# Refining a Small Protein Binder Against a Proline-Rich Loop and a Basic Helix

Two very different surfaces lie side by side at this site. One is a loop rich in proline, flanked by histidine and tryptophan, which offers flat, greasy patches. The other is a helix lined with lysine and arginine, which offers positive charge. A binder has to satisfy both at once, with side chains that fit the loop closely and others that answer the charge.

The target is annotated as an amino acid transporter from Hoeflea, and the sequence used here may be only one domain of it. The binder is a single chain of 90 residues. Everything below is computed, not measured: a structure prediction model supplies the poses, and its scoring of the interface supplies each call on binding.

Target sequence: MPGQRLAETLHAIANAAPAASGNWWIIGSGALVLSGIDIGEPHDIDLFTDRASALVFLDYWKQPVPPPQPDPHFRSDPFARICIEGLLPIDLLADLHLHENGHWNPVRLESRIAVDWAGATVFVPSLEEQHTLFLRFGRKKDRERAALIGDRLSHRQA

Starting binder sequence: MRDFEIPLAPYLYRDASGRPYTLFAAAVELDDDDEEALRRVRRALLRAARRRGYKALPSKIEDGALYFTFEAYGLSYEEALAFLERVVGQ

Predicted complex (target, then binder):
Amino acid sequence: MPGQRLAETLHAIANAAPAASGNWWIIGSGALVLSGIDIGEPHDIDLFTDRASALVFLDYWKQPVPPPQPDPHFRSDPFARICIEGLLPIDLLADLHLHENGHWNPVRLESRIAVDWAGATVFVPSLEEQHTLFLRFGRKKDRERAALIGDRLSHRQA
Amino acid sequence: MRDFEIPLAPYLYRDASGRPYTLFAAAVELDDDDEEALRRVRRALLRAARRRGYKALPSKIEDGALYFTFEAYGLSYEEALAFLERVVGQ
């Protein structure tokens, strides 16, 4: 069923989250879908949080803390790809930093919007912050997703 | 104009003897989404890295980009970017 893996993944995150002390967000393509922008089912769920909360998520799912994995666009400490049967892959992004003009800059989100999806409560940034974040990531697919947000924001203000 | 972009990030590490080296993580994005062109670029980068003594790590092509990672001693960010741009731009 389309959407069932997404719903089960969001439930798994929402069930784990009460043990974590810090704020967390769904970002990336999952946040787009949760915000009502139709891109089909996301291939994975990006879960952004602080390091302490990320360690709680890893412990809850009985996952090791993986070693650093270099990437040309971003860095997380830790970064973990969590694959649980029946769920979409979860990319856990702790203390996310983006490579921008030779510097590593932290991601900080000022908005946090609650979304109920199939009985799970999760959090996403505002569309404005999602738009900025996609432009900061800057891969071809991120720029395409920023354009979809830009179109939505233009219609909302018309 | 040139039809590619190469996001590049340096990571400083030390080998077993304590000597510093840099791991360069690159994503090669061509203006078109021709995966065969990315495979040709990958082969060219592997040959060029070998000639210069850079240690290429396993690469992948994903989401229209070639992820190419290599390790080098005494190579600056600017020199690594120039190396990549020269090979990709051929």

On the target, the loop residues are P70, D71, P72 and H73, with H99 and W104 on neighbouring strands. The basic group is K140, K141 and R143, with R139 just before it. On the binder, the first strand supplies E5, P7, L8, A9 and Y11, the second supplies L23 and A25, and the fourth supplies Y67. D63 sits in a loop near K141. Each round below applies one or more changes to the template, meaning the best design so far.

1. The first change is Y11K, on the binder's first strand. Y11 lies against the target's P70 and W104, and its side chain hydrogen-bonds to the backbone of D71. Under Y11K, predicted binding is worse, so the template keeps Y11. K11 still rests on P70 but loses W104 and the hydrogen bond, and the salt bridge from binder E5 to target R143 disappears too. A likely reason is that lysine replaces an aromatic ring with a positive charge, on a target already rich in positive charge.

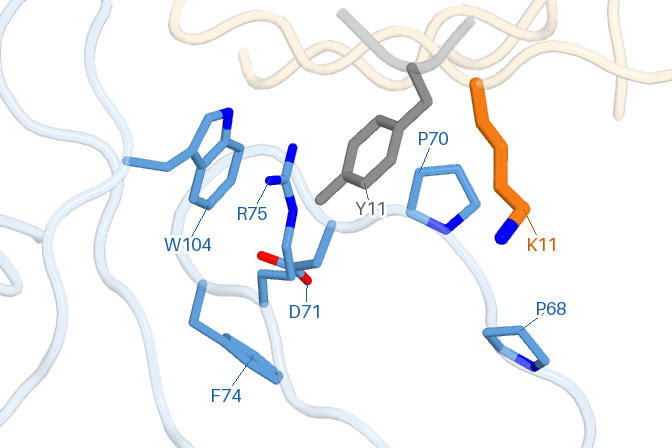
Y11K, with the old side chain in gray, the new one in orange and target residues, including P70, D71 and W104, in blue. Each close-up shows one of several predicted models, with close polar atoms joined by dashes; only those that persist from model to model count as bonds in the text.

2. The same position changes again, this time by Y11P. The tyrosine being replaced has the contacts just described: P70, W104 and the backbone of D71. The Y11P variant is predicted to lose a great deal of affinity, and the template stands. The model gives no trustworthy placement for this variant, so its new contacts cannot be read. Proline is a poor fit within a β-strand because its ring removes the backbone N–H, and that may be the cause.

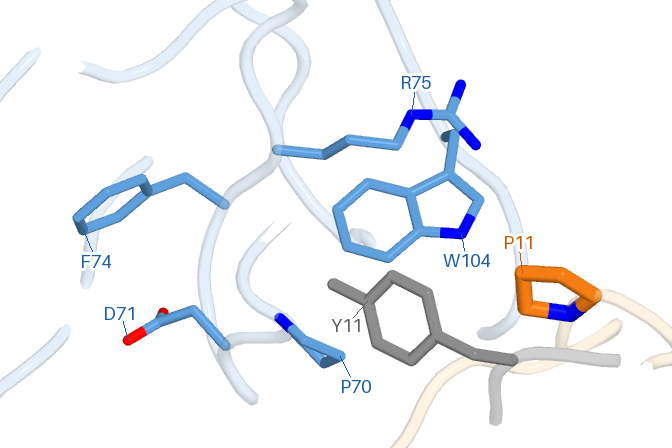
Y11P laid onto the earlier design's pose, near target residues P70, D71 and W104.

3. S17R changes a binder loop residue that has no steady contact with the target. Here is the call for S17R: predicted binding is flat, and S17 stays in the template. R17 finds no steady partner either. Binder D33 now lies against target K140, but that shift brings no predicted gain. The simplest inference is that position 17 is too far from the target to matter much.

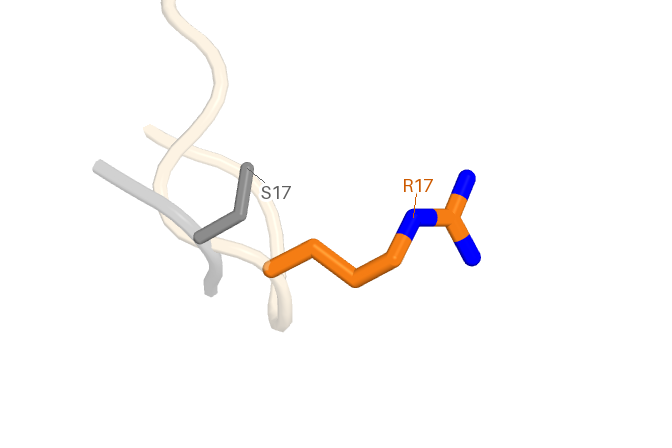
S17R, in a binder loop with no target residue close enough to be drawn.

4. G64D places an acid in the loop beside D63. G64 itself has no steady contact with the target. If G64D is applied to the binder, binding is predicted to go up, so D64 enters the template. The new side chain makes no steady contact of its own, so the contacts don't explain the gain. An added negative charge could still suit a strongly basic target at longer range, though that is only a possibility.

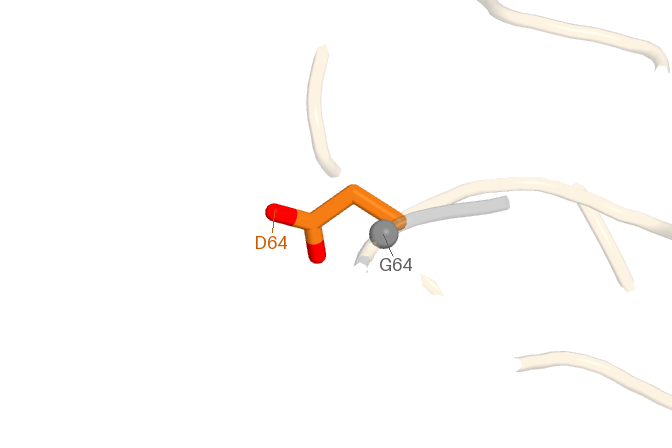
G64D, in a binder loop with no target residue close enough to be drawn.

5. P7V is on the first strand, where P7 rests on the target's H73. The complex between the target and the P7V variant is predicted to bind more tightly than the template, and V7 is carried forward. V7 covers P72 as well as H73. Elsewhere, binder Y11 now reaches R75, and the side chain of binder E29 hydrogen-bonds to the backbone of K140. Valine is greasy and well suited to strands, which probably helps it cover this part of the loop.

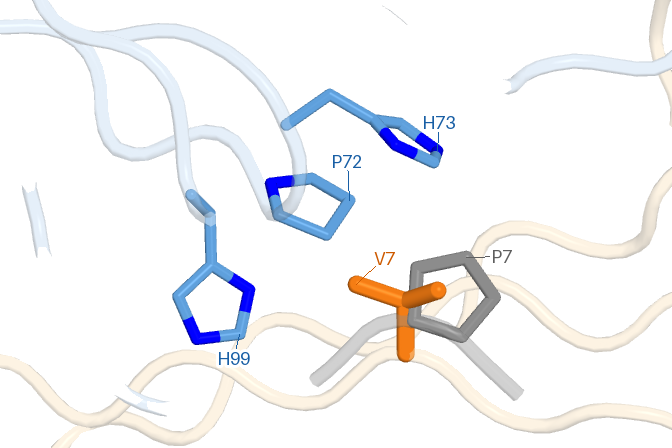
P7V, beside target residues P72, H73 and H99.

6. A25M enlarges a small residue on the second strand. A25 sits against the target's D71 and P72. Incorporating A25M is predicted to reduce affinity sharply, so A25 remains. M25 touches P70 as well as D71 and P72, yet the extra contact does not pay. Methionine is much bulkier than alanine, and the likely problem is a lack of room for it.

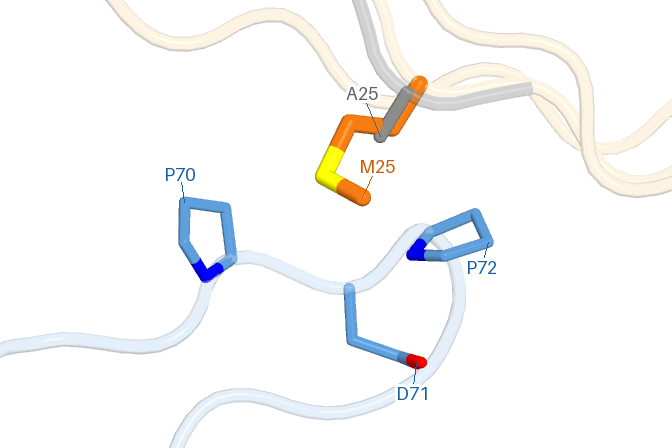
A25M, beside target residues P70, D71 and P72.

7. Y11F removes only the hydroxyl from the tyrosine. In the current template, Y11 touches P70, D71 and R75, and its side chain hydrogen-bonds to the backbone of D71. Under Y11F, predicted binding is essentially unaffected, and the template keeps Y11. F11 lies on P70 and W104. Around it, binder E29 trades its links to K140 and R143 for a hydrogen bond to H73, and D33 loses its salt bridge with K140. Keeping the aromatic ring may offset the lost polar contacts.

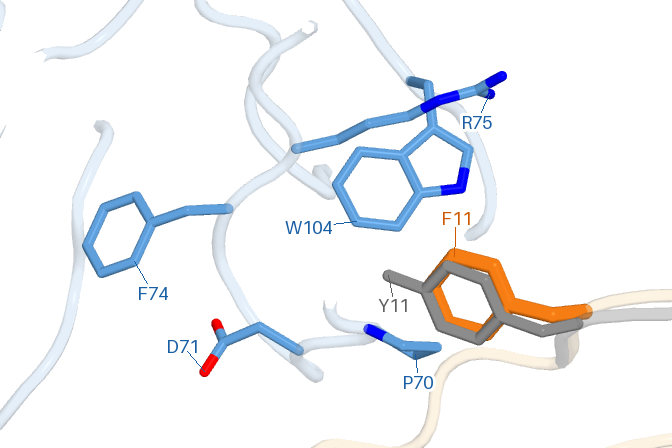
Y11F, beside target residues P70, D71, R75 and W104.

8. Y11E puts an acid where the same tyrosine meets P70, D71 and R75. The Y11E variant is predicted to keep roughly the affinity of the template, which is left as it was. E11 only grazes R75, and binder A9 loses its contact with W104, while binder E5 regains a salt bridge with R143. Negative charge near a basic surface may make up for the lost ring.

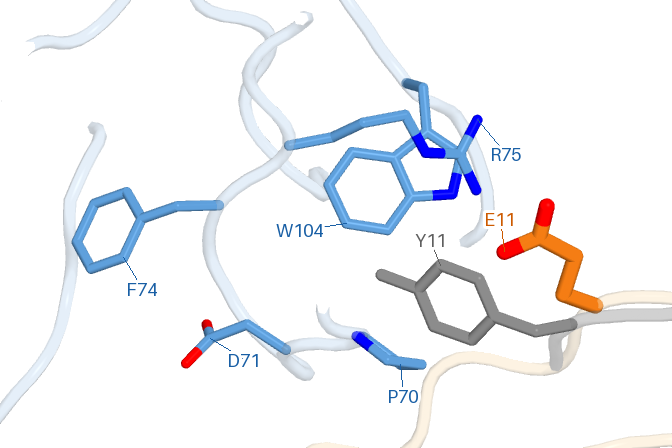
Y11E, beside target residues P70, D71, R75 and W104.

9. E5F swaps an acid near the start of the first strand for an aromatic residue. In this template E5 makes only slight contact with target R143. Here is the call for E5F: predicted binding is about level, so E5 stays. F5 touches G138 and R143, both lightly. With so little contact before or after, a small effect is unsurprising.

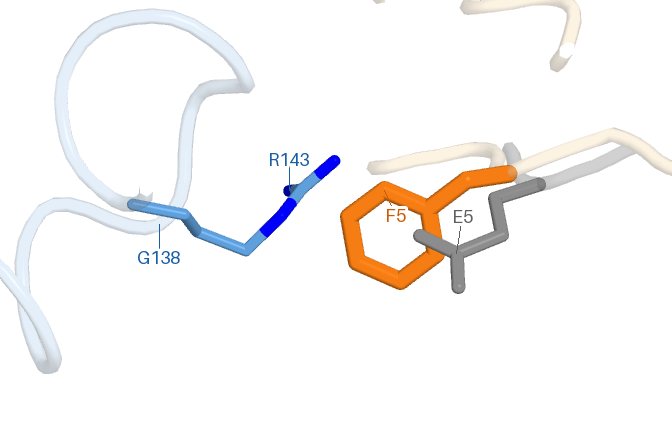
E5F, beside target residues G138 and R143.

10. L23Y is on the second strand, where L23 lies against P70 of the target. If L23Y is applied to the binder, binding is predicted to go down, and L23 is retained. Y23 still rests on P70, and neighbouring A25 now touches that proline too. The listed contacts therefore don't explain the loss. Tyrosine's greater size and its polar hydroxyl are possible causes.

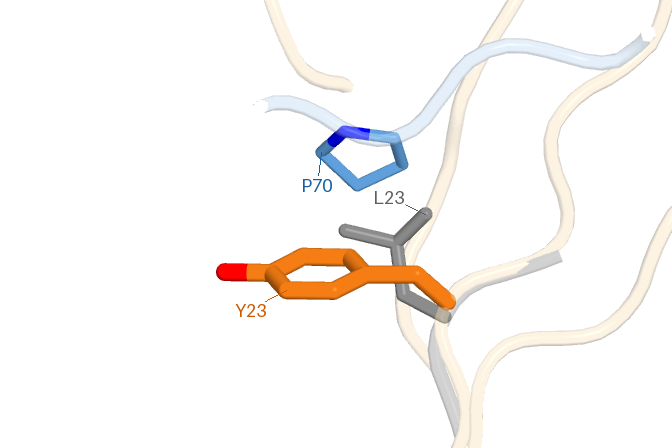
L23Y, beside target residue P70.

11. Y11L keeps position 11 greasy but removes the ring. The tyrosine's partners are again P70, D71 and R75, plus its hydrogen bond to the backbone of D71. The complex between the target and the Y11L variant is predicted to bind less tightly than the template, so Y11 stays. L11 keeps only P70, and binder A9 loses W104. Leucine has neither an aromatic face nor a polar group to replace what is lost, which probably explains the drop.

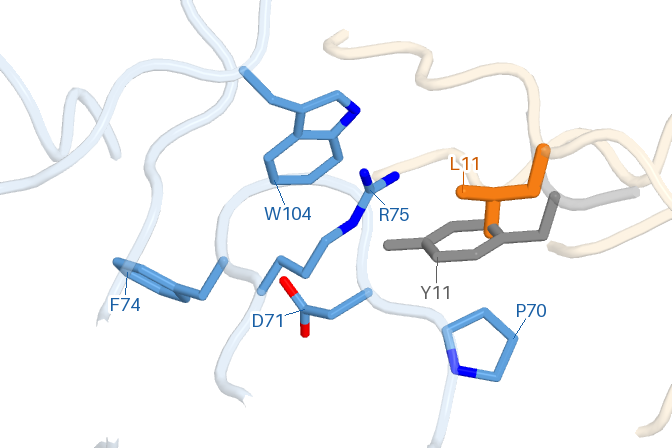
Y11L, beside target residues P70, D71, R75 and W104.

12. Y67D is on the fourth strand, where Y67 covers the target's P72 and H73. Incorporating Y67D is predicted to reduce affinity, and the template keeps its tyrosine. D67 sits near target D71, another negative charge, and binder E29 loses its salt bridge with R143. The likely reason is that a small acid gives up the aromatic cover and meets like charge.

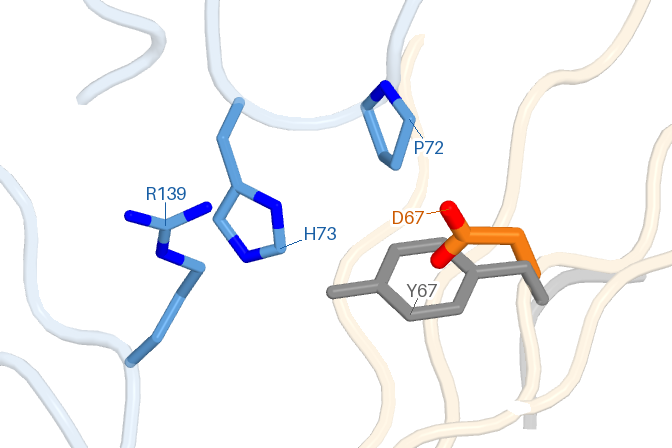
Y67D, beside target residues P72, H73 and R139.

13. A25S returns to the second strand, where A25 touches D71 and P72. Under A25S, predicted binding is about unaffected, and A25 stays in the template. S25 rests against the same two residues. Serine is nearly as small as alanine, so it probably fits the same space, and its hydroxyl brings no visible advantage.

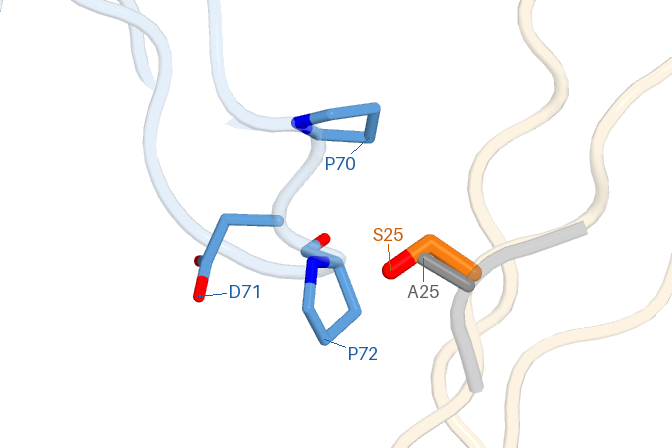
A25S, beside target residues P70, D71 and P72.

14. D63R reverses the charge of a loop residue. D63 lies against target K141 and forms a salt bridge with it. The D63R variant is predicted to lose affinity, so D63 is kept. R63 forms a salt bridge with target E144 but sits close to the positive K140. Binder E29 also gives up its links to K140 and R143, gaining a hydrogen bond to H73. Putting positive charge on a basic patch is the probable fault, and one new salt bridge does not seem to repay it.

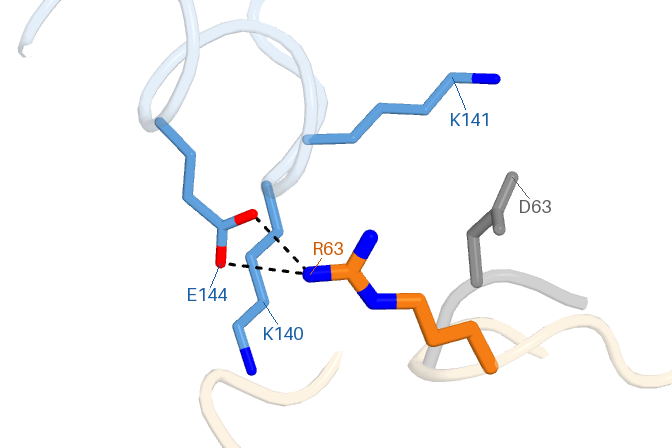
D63R, beside target residues K140, K141 and E144.

15. Three changes arrive together: E5R, Y11F and G89A. E5 only brushes R143. Y11 touches P70, D71 and R75 and hydrogen-bonds to the backbone of D71. G89, on the second helix, has no steady target contact. Here is the call for the trio: predicted binding is up, and all three join the template. R5 lies along R143 despite the matching charge, F11 meets P70, D71 and W104, and A89 touches nothing steadily. Y11F alone was about level in the same template, while E5R and G89A have no solo test. The gain belongs to the set and cannot be divided.

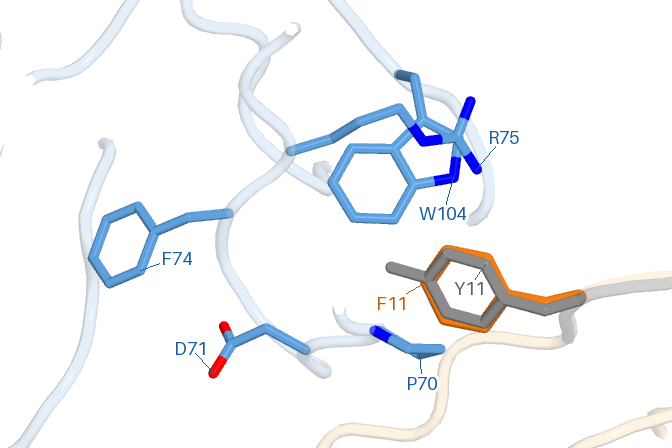
Y11F, one of the three changes, beside target residues P70, D71, R75 and W104.

16. A27L enlarges another second-strand alanine, one that rests on P72 of the target. If A27L is applied to the binder, binding is predicted to go down by a wide margin, so A27 stays. L27 reaches P72, H73 and R139, but R5 loses its packing against R143 and Y67 loses H73. The bulkier side chain probably crowds a snug part of the interface, at its neighbours' expense.

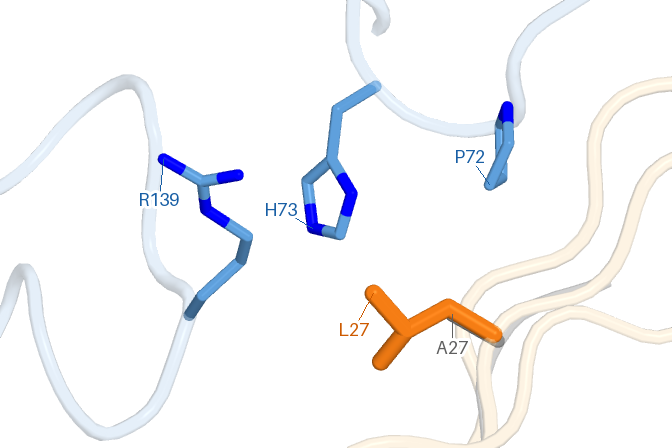
A27L, beside target residues P72, H73 and R139.

17. A25M is applied again, now to a template carrying R5, F11 and A89. A25 still rests on D71 and P72. The complex between the target and the A25M variant is predicted to bind less tightly than the template, which is unchanged. M25 adds P70, but L23 loses that same proline and A27 loses P72. As before, size is the likely problem: the larger residue appears to gain contact by displacing its neighbours.

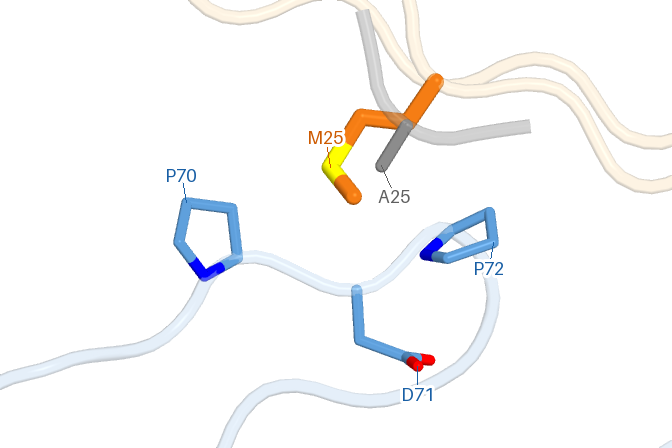
A25M in the later template, beside target residues P70, D71 and P72.

18. Another trio combines Y13R, R14L and K55R. Y13 just grazes P70, while R14 and K55 have no steady target contact. Incorporating the three is predicted to reduce affinity, so none is carried forward. R13 touches P70 as lightly as before, and L14 and R55 touch nothing steadily. Elsewhere, R5 loses R143 and E29 loses K140, although E29 gains a hydrogen bond to H73 and D31 and D64 gain salt bridges with R143 and K140. These mixed shifts don't settle the cause, and no single change can be blamed.

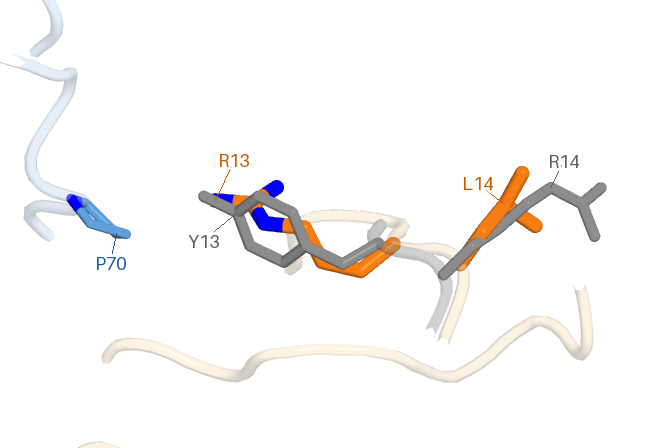
Y13R and R14L, beside target residue P70.

The best design overall is the template from round 15, which carries E5R, P7V, Y11F, G64D and G89A. Its binding is predicted to be far better than that of the starting design, and the model is confident of its interface.

Final binder sequence: MRDFRIVLAPFLYRDASGRPYTLFAAAVELDDDDEEALRRVRRALLRAARRRGYKALPSKIEDDALYFTFEAYGLSYEEALAFLERVVAQ

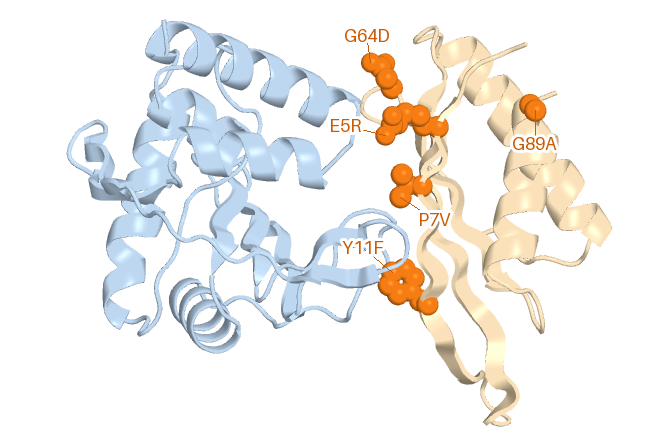
The whole final complex, with the target in pale blue, the binder in pale orange and the side chains that differ from the start as orange spheres.

What does this target want from a binder? For the proline-rich loop, the predictions favor greasy side chains of the right size. Valine at position 7 is preferred to proline, and leucine at 23 to tyrosine. Positions 25 and 27 call for small residues: alanine or serine serves at 25, while methionine there and leucine at 27 are predicted to cost affinity even as they add contacts. A larger contact area is not by itself a better fit.

Position 11 favors an aromatic residue. Tyrosine and phenylalanine score about alike when swapped alone, and phenylalanine belongs to the best combination. Lysine, leucine and especially proline fare worse, though glutamate holds level, so the ring is not the whole story. At 67, tyrosine is preferred to aspartate.

For the basic helix, the predictions favor acids. D63 pairs with K141 and should not be reversed to arginine. E29 and D33 pair with R143 and K140 in the final model, though neither was varied. D64 helps without a steady contact, so its role is less certain. Position 5 is an exception to any simple charge rule: phenylalanine is tolerated there, and arginine appears in the best design, but only alongside other changes. That is no licence to add positive charge elsewhere on this surface.